The target is UPF0122 protein KHZ85_07135, from Erysipelotrichales.

Target sequence: MIDETQRINLLLDLYEPLLTPKQQHVMDLHFKEDFSLSEISEQLGISRAAVNDHIKRSTAFLENYEKKLQLVVNLEKRKQIYDKIKAVSNQEVICLVEQLEQME

Starting minibinder: MSRRERAEEFLREVNEIAEALYEAGEEYSRRLYEAGLMSREEREAYEEKYYRIVRAVVRGLIAEVER

Predicted starting complex, target first:
């Protein structure tokens, strides 16, 4: 299980190609670069309320894709399986599972 | 629980794990392809590598039981 910030970062990593460049930029500033709404407001020349609305709408957009595609759910499901296998396996199998992890 | 019974239970668990891994990988690549996030060629390459490694994992797990 992951917290909301970790979840949004994962949504960004998986769905970023579907966002507009502006959506990507604003979301990266806030969630990847840790900019406050005020800092983003100053950089983009719009109100803090407009920044907040943009982030909320972009987050809803990402969640709508996740509702349909469930890429985060699938990744979490596979990670649980990988951890279970590694907990009971020799090093040869653990190395194979690590190859699967690198594909994601 | 006897040694034989533990091995049989583990093999059933390995089979369930294998089915879950095959299904999850197919679902992942298919959904990326349908969303335009993965080309057909990329999907085929992903699935070929993914399934090859999953099969190796499953064989390794079975070999541990059979020792």
């Amino acid at each position: 299980m992951i917290d909301e910030t970790q979840r949004i970062n994962l949504l960004l990593d998986l769905y970023e190609p579907l966002l507009t460049p502006k959506q990507q930029h604003v979301m990266d500033l806030h969630f990847k670069e840790d900019f406050s709404l005020s800092e983003i407001s100053e950089q983009l020349g719009i109100s803090r309320a407009a920044v907040n609305d943009h982030i909320k709408r972009s987050t809803a957009f990402l969640e709508n894709y996740e509702k349909k595609l469930q890429l985060v759910v699938n990744l979490e499901k596979r990670k649980q399986i990988y951890d279970k296998i590694k907990a009971v396996s020799n090093q040869e199998v653990i190395c194979l599972v690590e190859q699967l992890e690198q594909m994601e | 629980m006897s040694r034989r019974e533990r091995a049989e239970e583990f093999l059933r668990e390995v089979n369930e794990i294998a089915e879950a891994l095959y299904e999850a990988g197919e679902e992942y690549s298919r959904r990326l392809y349908e969303a335009g996030l993965m080309s057909r060629e990329e999907r085929e390459a992903y699935e070929e590598k993914y399934y090859r490694i999953v099969r190796a994992v499953v064989r390794g797990l079975i070999a541990e039981v059979e020792r």

Every structure and outcome here is a computed view of the interface, not a laboratory measurement.

What is the expected effect of changing the binder's lysine 49 to isoleucine and valine 57 to phenylalanine? Both sit on helix 2, Lys49 against target Met103 and Val57 against Ile85, Leu96 and Val97. Predicted binding falls far below that of the starting design, which remains the parent for further changes. The variant cannot be placed reliably. A ring may crowd valine's space, though either change could be responsible.

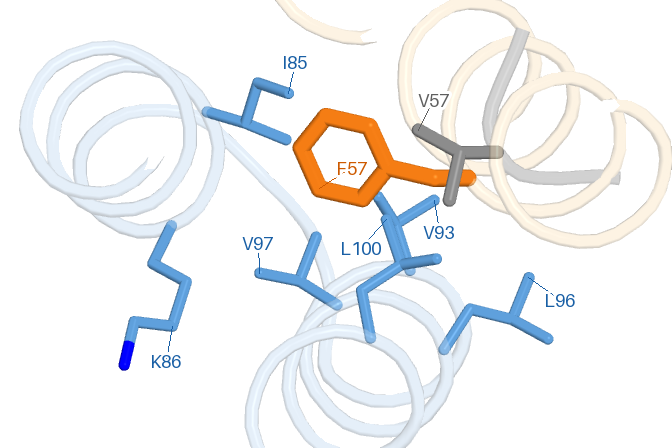
Valine 57 (gray) to phenylalanine (orange), laid onto the parent's pose, with target Ile85, Leu96 and Val97 in blue. Dashes in these pictures mark polar contacts in a single prediction; the text goes by what most predictions agree on, which may be fewer bonds.

What would you expect from alanine 56 to isoleucine? This helix 2 alanine rests on target Leu96. Expect weaker binding. The variant's position on the target is uncertain, but a branched side chain may be too bulky where a methyl group fits.

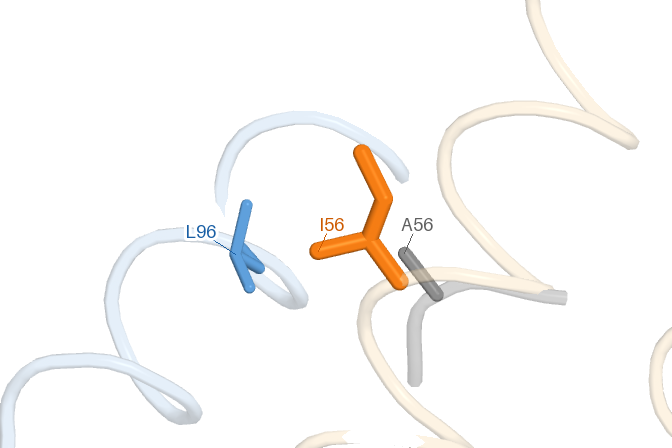
Alanine 56 to isoleucine, beside target Leu96.

Does binding go up, down or stay flat with isoleucine 17 to phenylalanine and tyrosine 50 to valine? Ile17, on helix 1, meets target Ile85, while Tyr50, on helix 2, covers Leu100 and Met103. Sharply down, by prediction, with no dependable bound structure. Crowding at 17 and lost reach at 50 are both plausible causes.

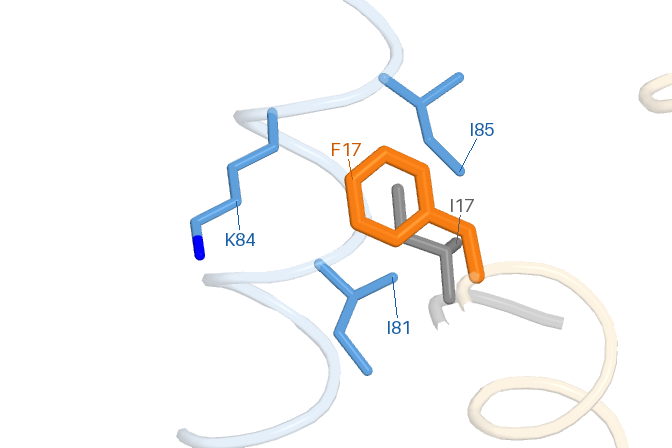
Isoleucine 17 to phenylalanine, near target Ile81, Lys84 and Ile85.

Do glutamate 27 to isoleucine and leucine 37 to arginine make a stronger binder or a weaker one? Glu27, on helix 1, grazes target Gln70 and Asn74, and the loop residue Leu37 lies on Pro17 and Leu18. A weaker one is predicted. Its contacts are unresolved, but arginine's charge may suit that nonpolar patch poorly.

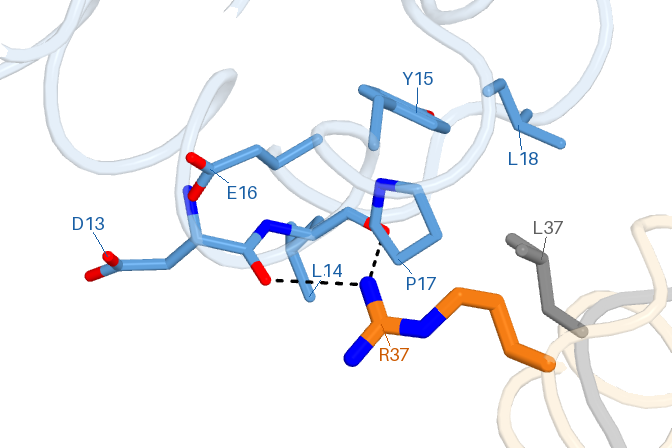
Leucine 37 to arginine, near target Pro17 and Leu18.

Is lysine 49 to arginine good or bad for binding? The lysine lies along target Met103. Neither: predicted binding is about the same, and the parent stays. Arginine keeps the contact, probably because both side chains offer methionine a stretch of hydrocarbon below a charged tip.

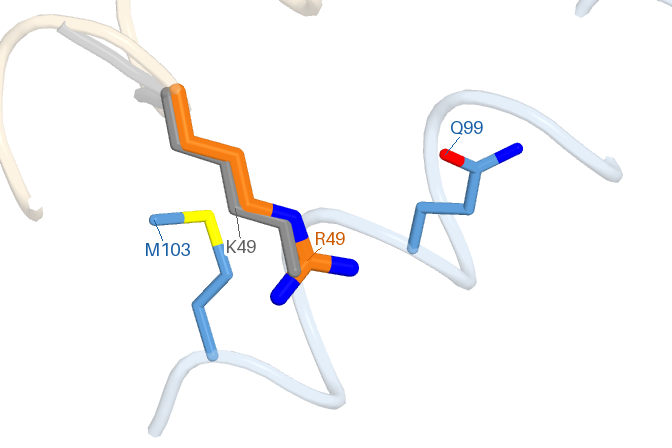
Lysine 49 to arginine, beside target Gln99 and Met103.

Would alanine 20 to leucine with glycine 60 to methionine be a gain or a loss? Ala20, on helix 1, skims target Ile81, and Gly60, on helix 2, skims Val93. A predicted loss. Met60 reaches target Glu92, Val93 and Leu96, while Leu20 still only brushes Ile81. Binder Leu21 and Arg31 gain contacts, but Ala24 loses its backbone hydrogen bond to target Asn74, and Tyr28 leaves Leu71 and Asn74. The added bulk may shift helix 1.

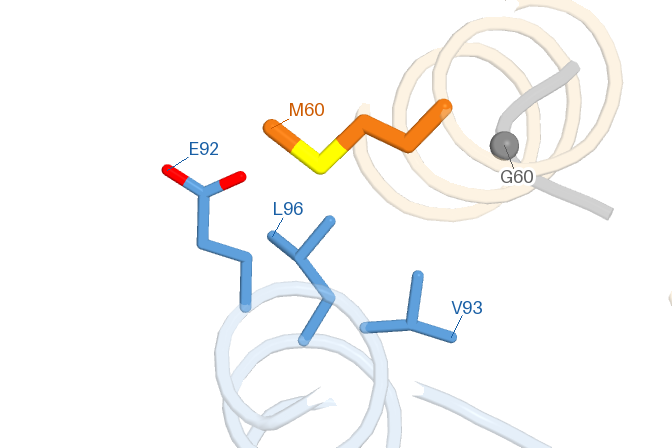
Glycine 60 to methionine, with target Glu92, Val93 and Leu96.

How should lysine 49 to alanine and valine 57 to tryptophan affect binding? The lysine touches target Met103, and the valine nestles among Ile85, Leu96 and Val97. They are expected to diminish it, and no reliable complex emerges. Crowding at 57 again seems plausible, although losing the lysine may contribute.

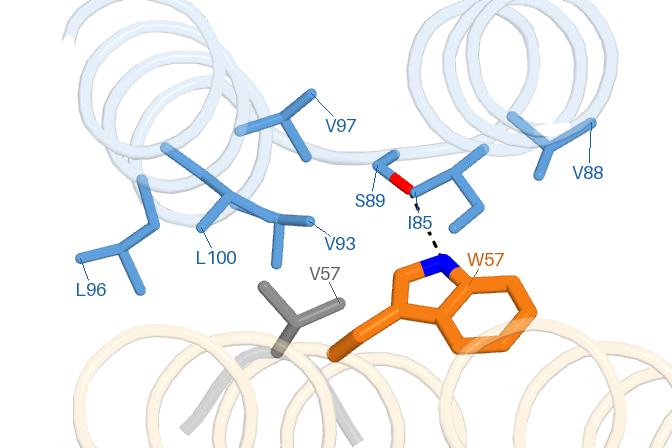
Valine 57 to tryptophan, among target Ile85, Leu96 and Val97.

What would you expect from alanine 24 to glycine with valine 54 to isoleucine? Ala24, on helix 1, leans on target Arg78 and hydrogen bonds through its backbone to Asn74; Val54, on helix 2, meets Leu100. Expect stronger binding, making this variant the new parent. Gly24 gives up Arg78 but keeps the bond, Ile54 stays on Leu100, and binder Tyr28 gains target Leu75. Glycine may let helix 1 settle closer, or isoleucine may fill space better; their shares cannot be separated.

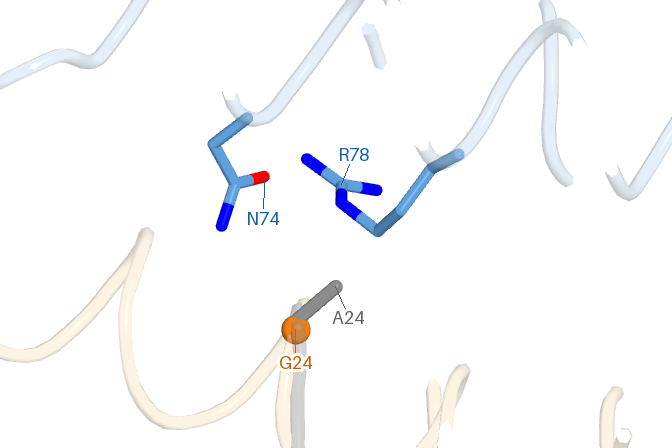
Alanine 24 to glycine, beside target Asn74 and Arg78.

Up, down or flat for arginine 55 to alanine? This helix 2 arginine has no lasting contact with the target. Predicted binding goes up, and the change is carried forward. Alanine makes no consistent contact either, so the contacts do not explain the gain.

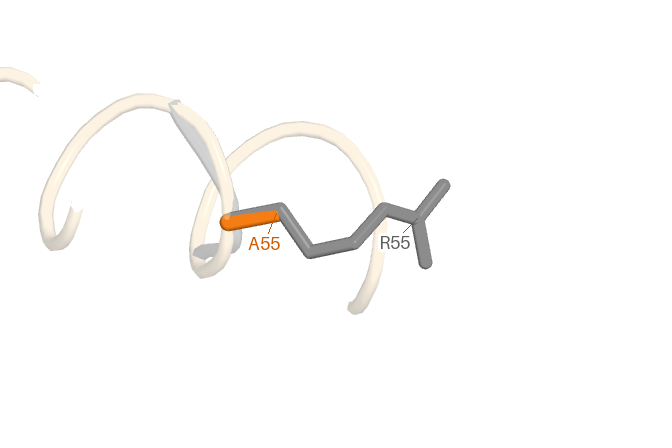
Arginine 55 to alanine, with no target residue near enough to draw.

Does alanine 56 to arginine give a stronger binder than the parent, or a weaker one? The alanine still rests on target Leu96. A much weaker one, as modelled. Arg56 keeps that contact, but binder Leu21 leaves target Arg78, and the hydrogen bonds from Gly24 to target Asn74 and Tyr46 to target Glu104 disappear. Since isoleucine also fares poorly here, this position probably has little room.

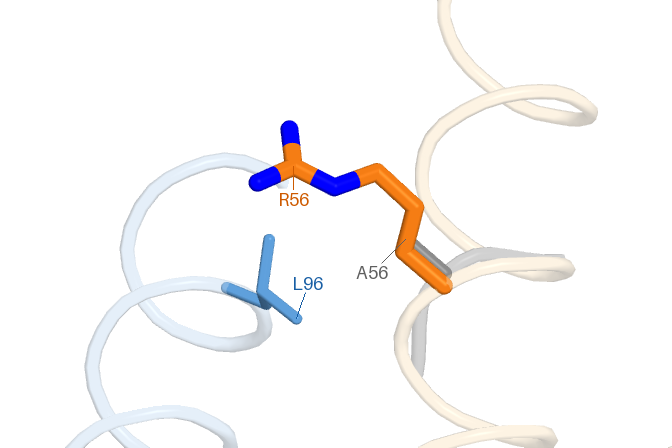
Alanine 56 to arginine, against target Leu96.

Is alanine 20 to methionine, paired with alanine 56 to arginine, good or bad? Ala20 brushes target Ile81 and Ala56 meets Leu96. Very bad for predicted binding. Met20 settles onto Ile81 and Arg56 stays on Leu96, but the same contacts vanish as with Arg56 alone, suggesting that the arginine does the damage.

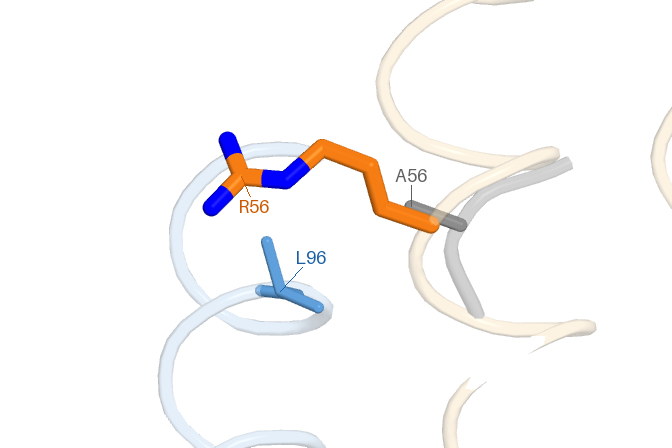
Alanine 56 to arginine in the paired variant, beside target Leu96.

Is leucine 21 to tryptophan a gain or a loss? From helix 1, this leucine fits against target Arg78, Ile81 and Tyr82. A large predicted loss. The binder has no well-defined placement, perhaps because the double ring cannot fit there.

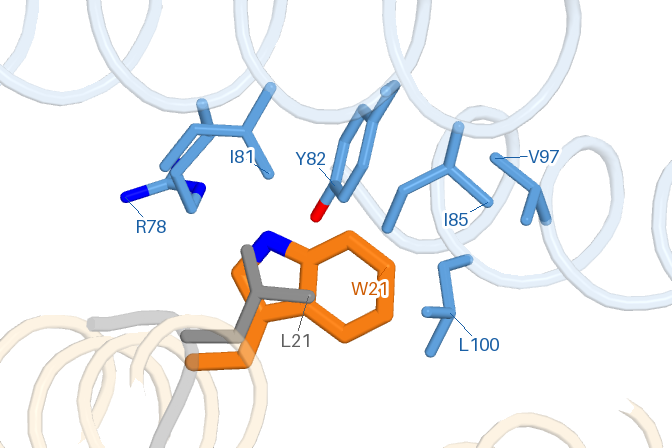
Leucine 21 to tryptophan, near target Arg78, Ile81 and Tyr82.

What effect should isoleucine 17 to alanine and glutamate 64 to glutamine have? Ile17 touches target Ile85, and Glu64, late in helix 2, hydrogen bonds to Asn90. They are expected to enhance binding, and both join the parent. Ala17 only grazes target Ile81 and Ile85, while Gln64 bonds to the backbone of Val88 and Asn90. Binder Tyr50 gains hydrogen bonds to target Arg78 and Tyr82, and Val57 picks up Val97. Unlike glutamate, glutamine can donate a hydrogen bond to a backbone carbonyl, which may help, as may less bulk at 17.

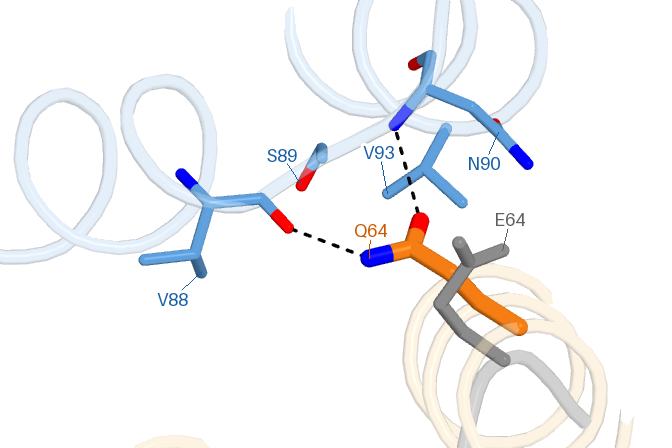
Glutamate 64 to glutamine, with target Val88, Ser89 and Asn90.

What would you expect from tyrosine 50 to arginine and glutamine 64 to glutamate? Tyr50 bonds to target Arg78 and Tyr82 and lies against Tyr82, Leu100 and Met103; Gln64 holds the backbone of Val88 and Asn90. Expect far weaker binding. Glu64 touches Ser89 and bonds to Asn90, but Arg50 hardly reaches Leu100 and Met103. Helix 1 contacts rearrange, and Gly24 loses its bond. Earlier parents accommodate Glu64, so the missing tyrosine is the likelier cause.

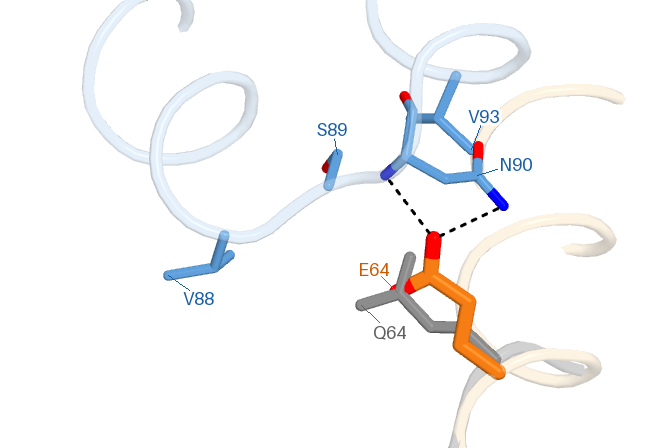
Glutamine 64 to glutamate, with target Val88, Ser89 and Asn90.

Does leucine 21 to valine send binding up, down or nowhere? The leucine spans target Arg78, Ile81 and Tyr82. Far down, in the prediction. Valine keeps Ile81 and Tyr82 but misses Arg78, Gly24 loses its bond, and Tyr28 leaves target Asn74 and Leu75. With tryptophan also disfavored, the site appears to need leucine's size and shape.

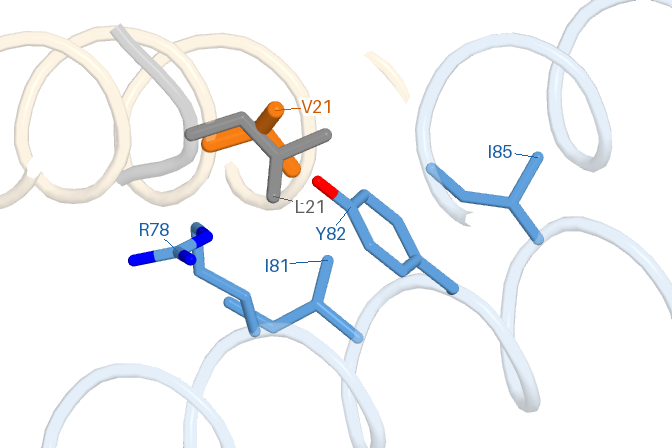
Leucine 21 to valine, near target Arg78, Ile81 and Tyr82.

Is the binder stronger or weaker with leucine 32 to isoleucine and leucine 37 to valine? Leu32, on helix 1, meets target Leu71, and Leu37 covers Pro17 and Leu18. Much weaker, by prediction. Both replacements keep those partners, yet binder Tyr28 loses target Leu14, Asn74 and Leu75. Branching closer to the backbone may alter how this end of the binder sits.

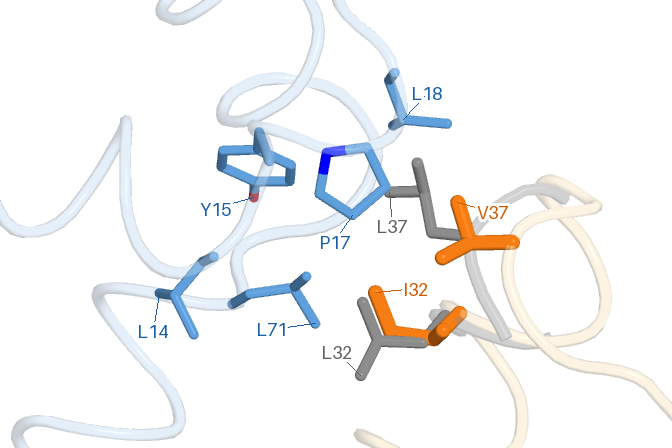
Leucine 37 to valine and leucine 32 to isoleucine, with target Pro17, Leu18 and Leu71.

Are alanine 35 to glutamate and arginine 67 to leucine good or bad together? Ala35, on helix 1, lightly touches target Leu18 and Leu69, while the terminal Arg67 has no regular partner. Very bad for modelled binding. Glu35 presses on Leu69, and Leu67 stays unengaged. Placing a charge against leucine may be costly, but the contacts leave the cause open.

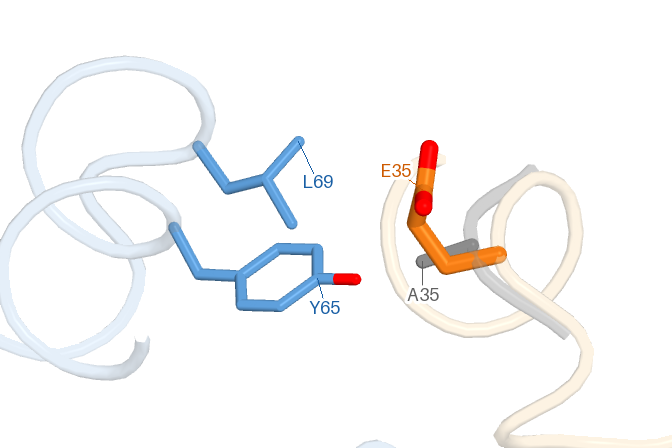
Alanine 35 to glutamate, beside target Tyr65 and Leu69.

Would glutamine 64 to arginine be a gain or a loss? The glutamine bonds to the target backbone at Val88 and Asn90. Neither: computed binding is about equal, so the parent stays. Arginine keeps only the Val88 bond, suggesting that another hydrogen bond donor can serve here.

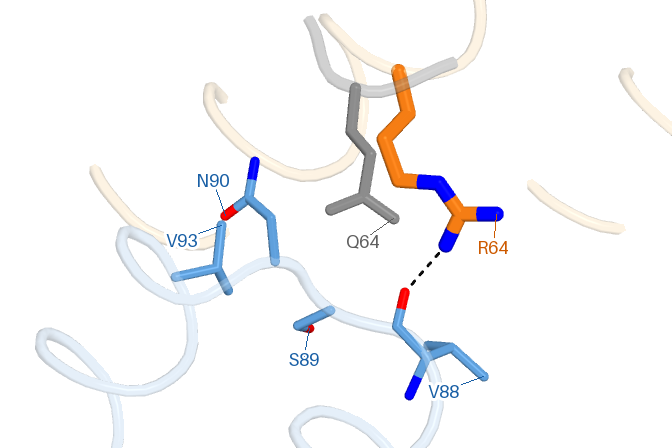
Glutamine 64 to arginine, with target Val88, Ser89 and Asn90.

The best design carries isoleucine 17 to alanine, alanine 24 to glycine, valine 54 to isoleucine, arginine 55 to alanine and glutamate 64 to glutamine. It is predicted to bind far better than the starting design, with a confidently modelled interface.

Final sequence: MSRRERAEEFLREVNEAAEALYEGGEEYSRRLYEAGLMSREEREAYEEKYYRIIAAVVRGLIAQVER

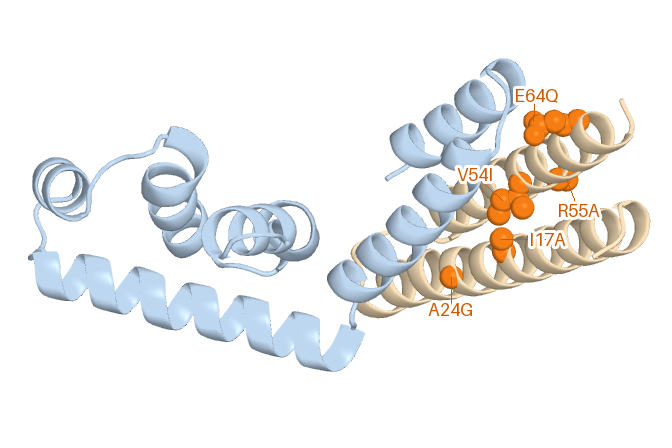
The final complex, with the target pale blue, the binder pale orange and the changed side chains as orange spheres.

The predictions favor a binder that fits this target's nonpolar surface closely without overfilling it. On helix 1, that means leucine at 21 against target Arg78, Ile81 and Tyr82, a tiny residue at 24 bonding through its backbone to Asn74, and Tyr28 spread across the patch around Leu71 and Leu75. Leucines at binder positions 32 and 37 cover target Leu71, Pro17 and Leu18.

On helix 2, they favor tyrosine at 50 for both packing and hydrogen bonds, alanine at 56, and aliphatic side chains at 53, 54 and 57 over target Leu96 and Leu100. Lysine or arginine serves at 49, glutamine or arginine at 64, and alanine beats arginine at 55 for unclear reasons. The clearest things to avoid are resizing Leu21 and enlarging Ala56. Paired changes also warn, less directly, against rings at 17 or 57, charges at 35 or 37, and replacing Tyr50.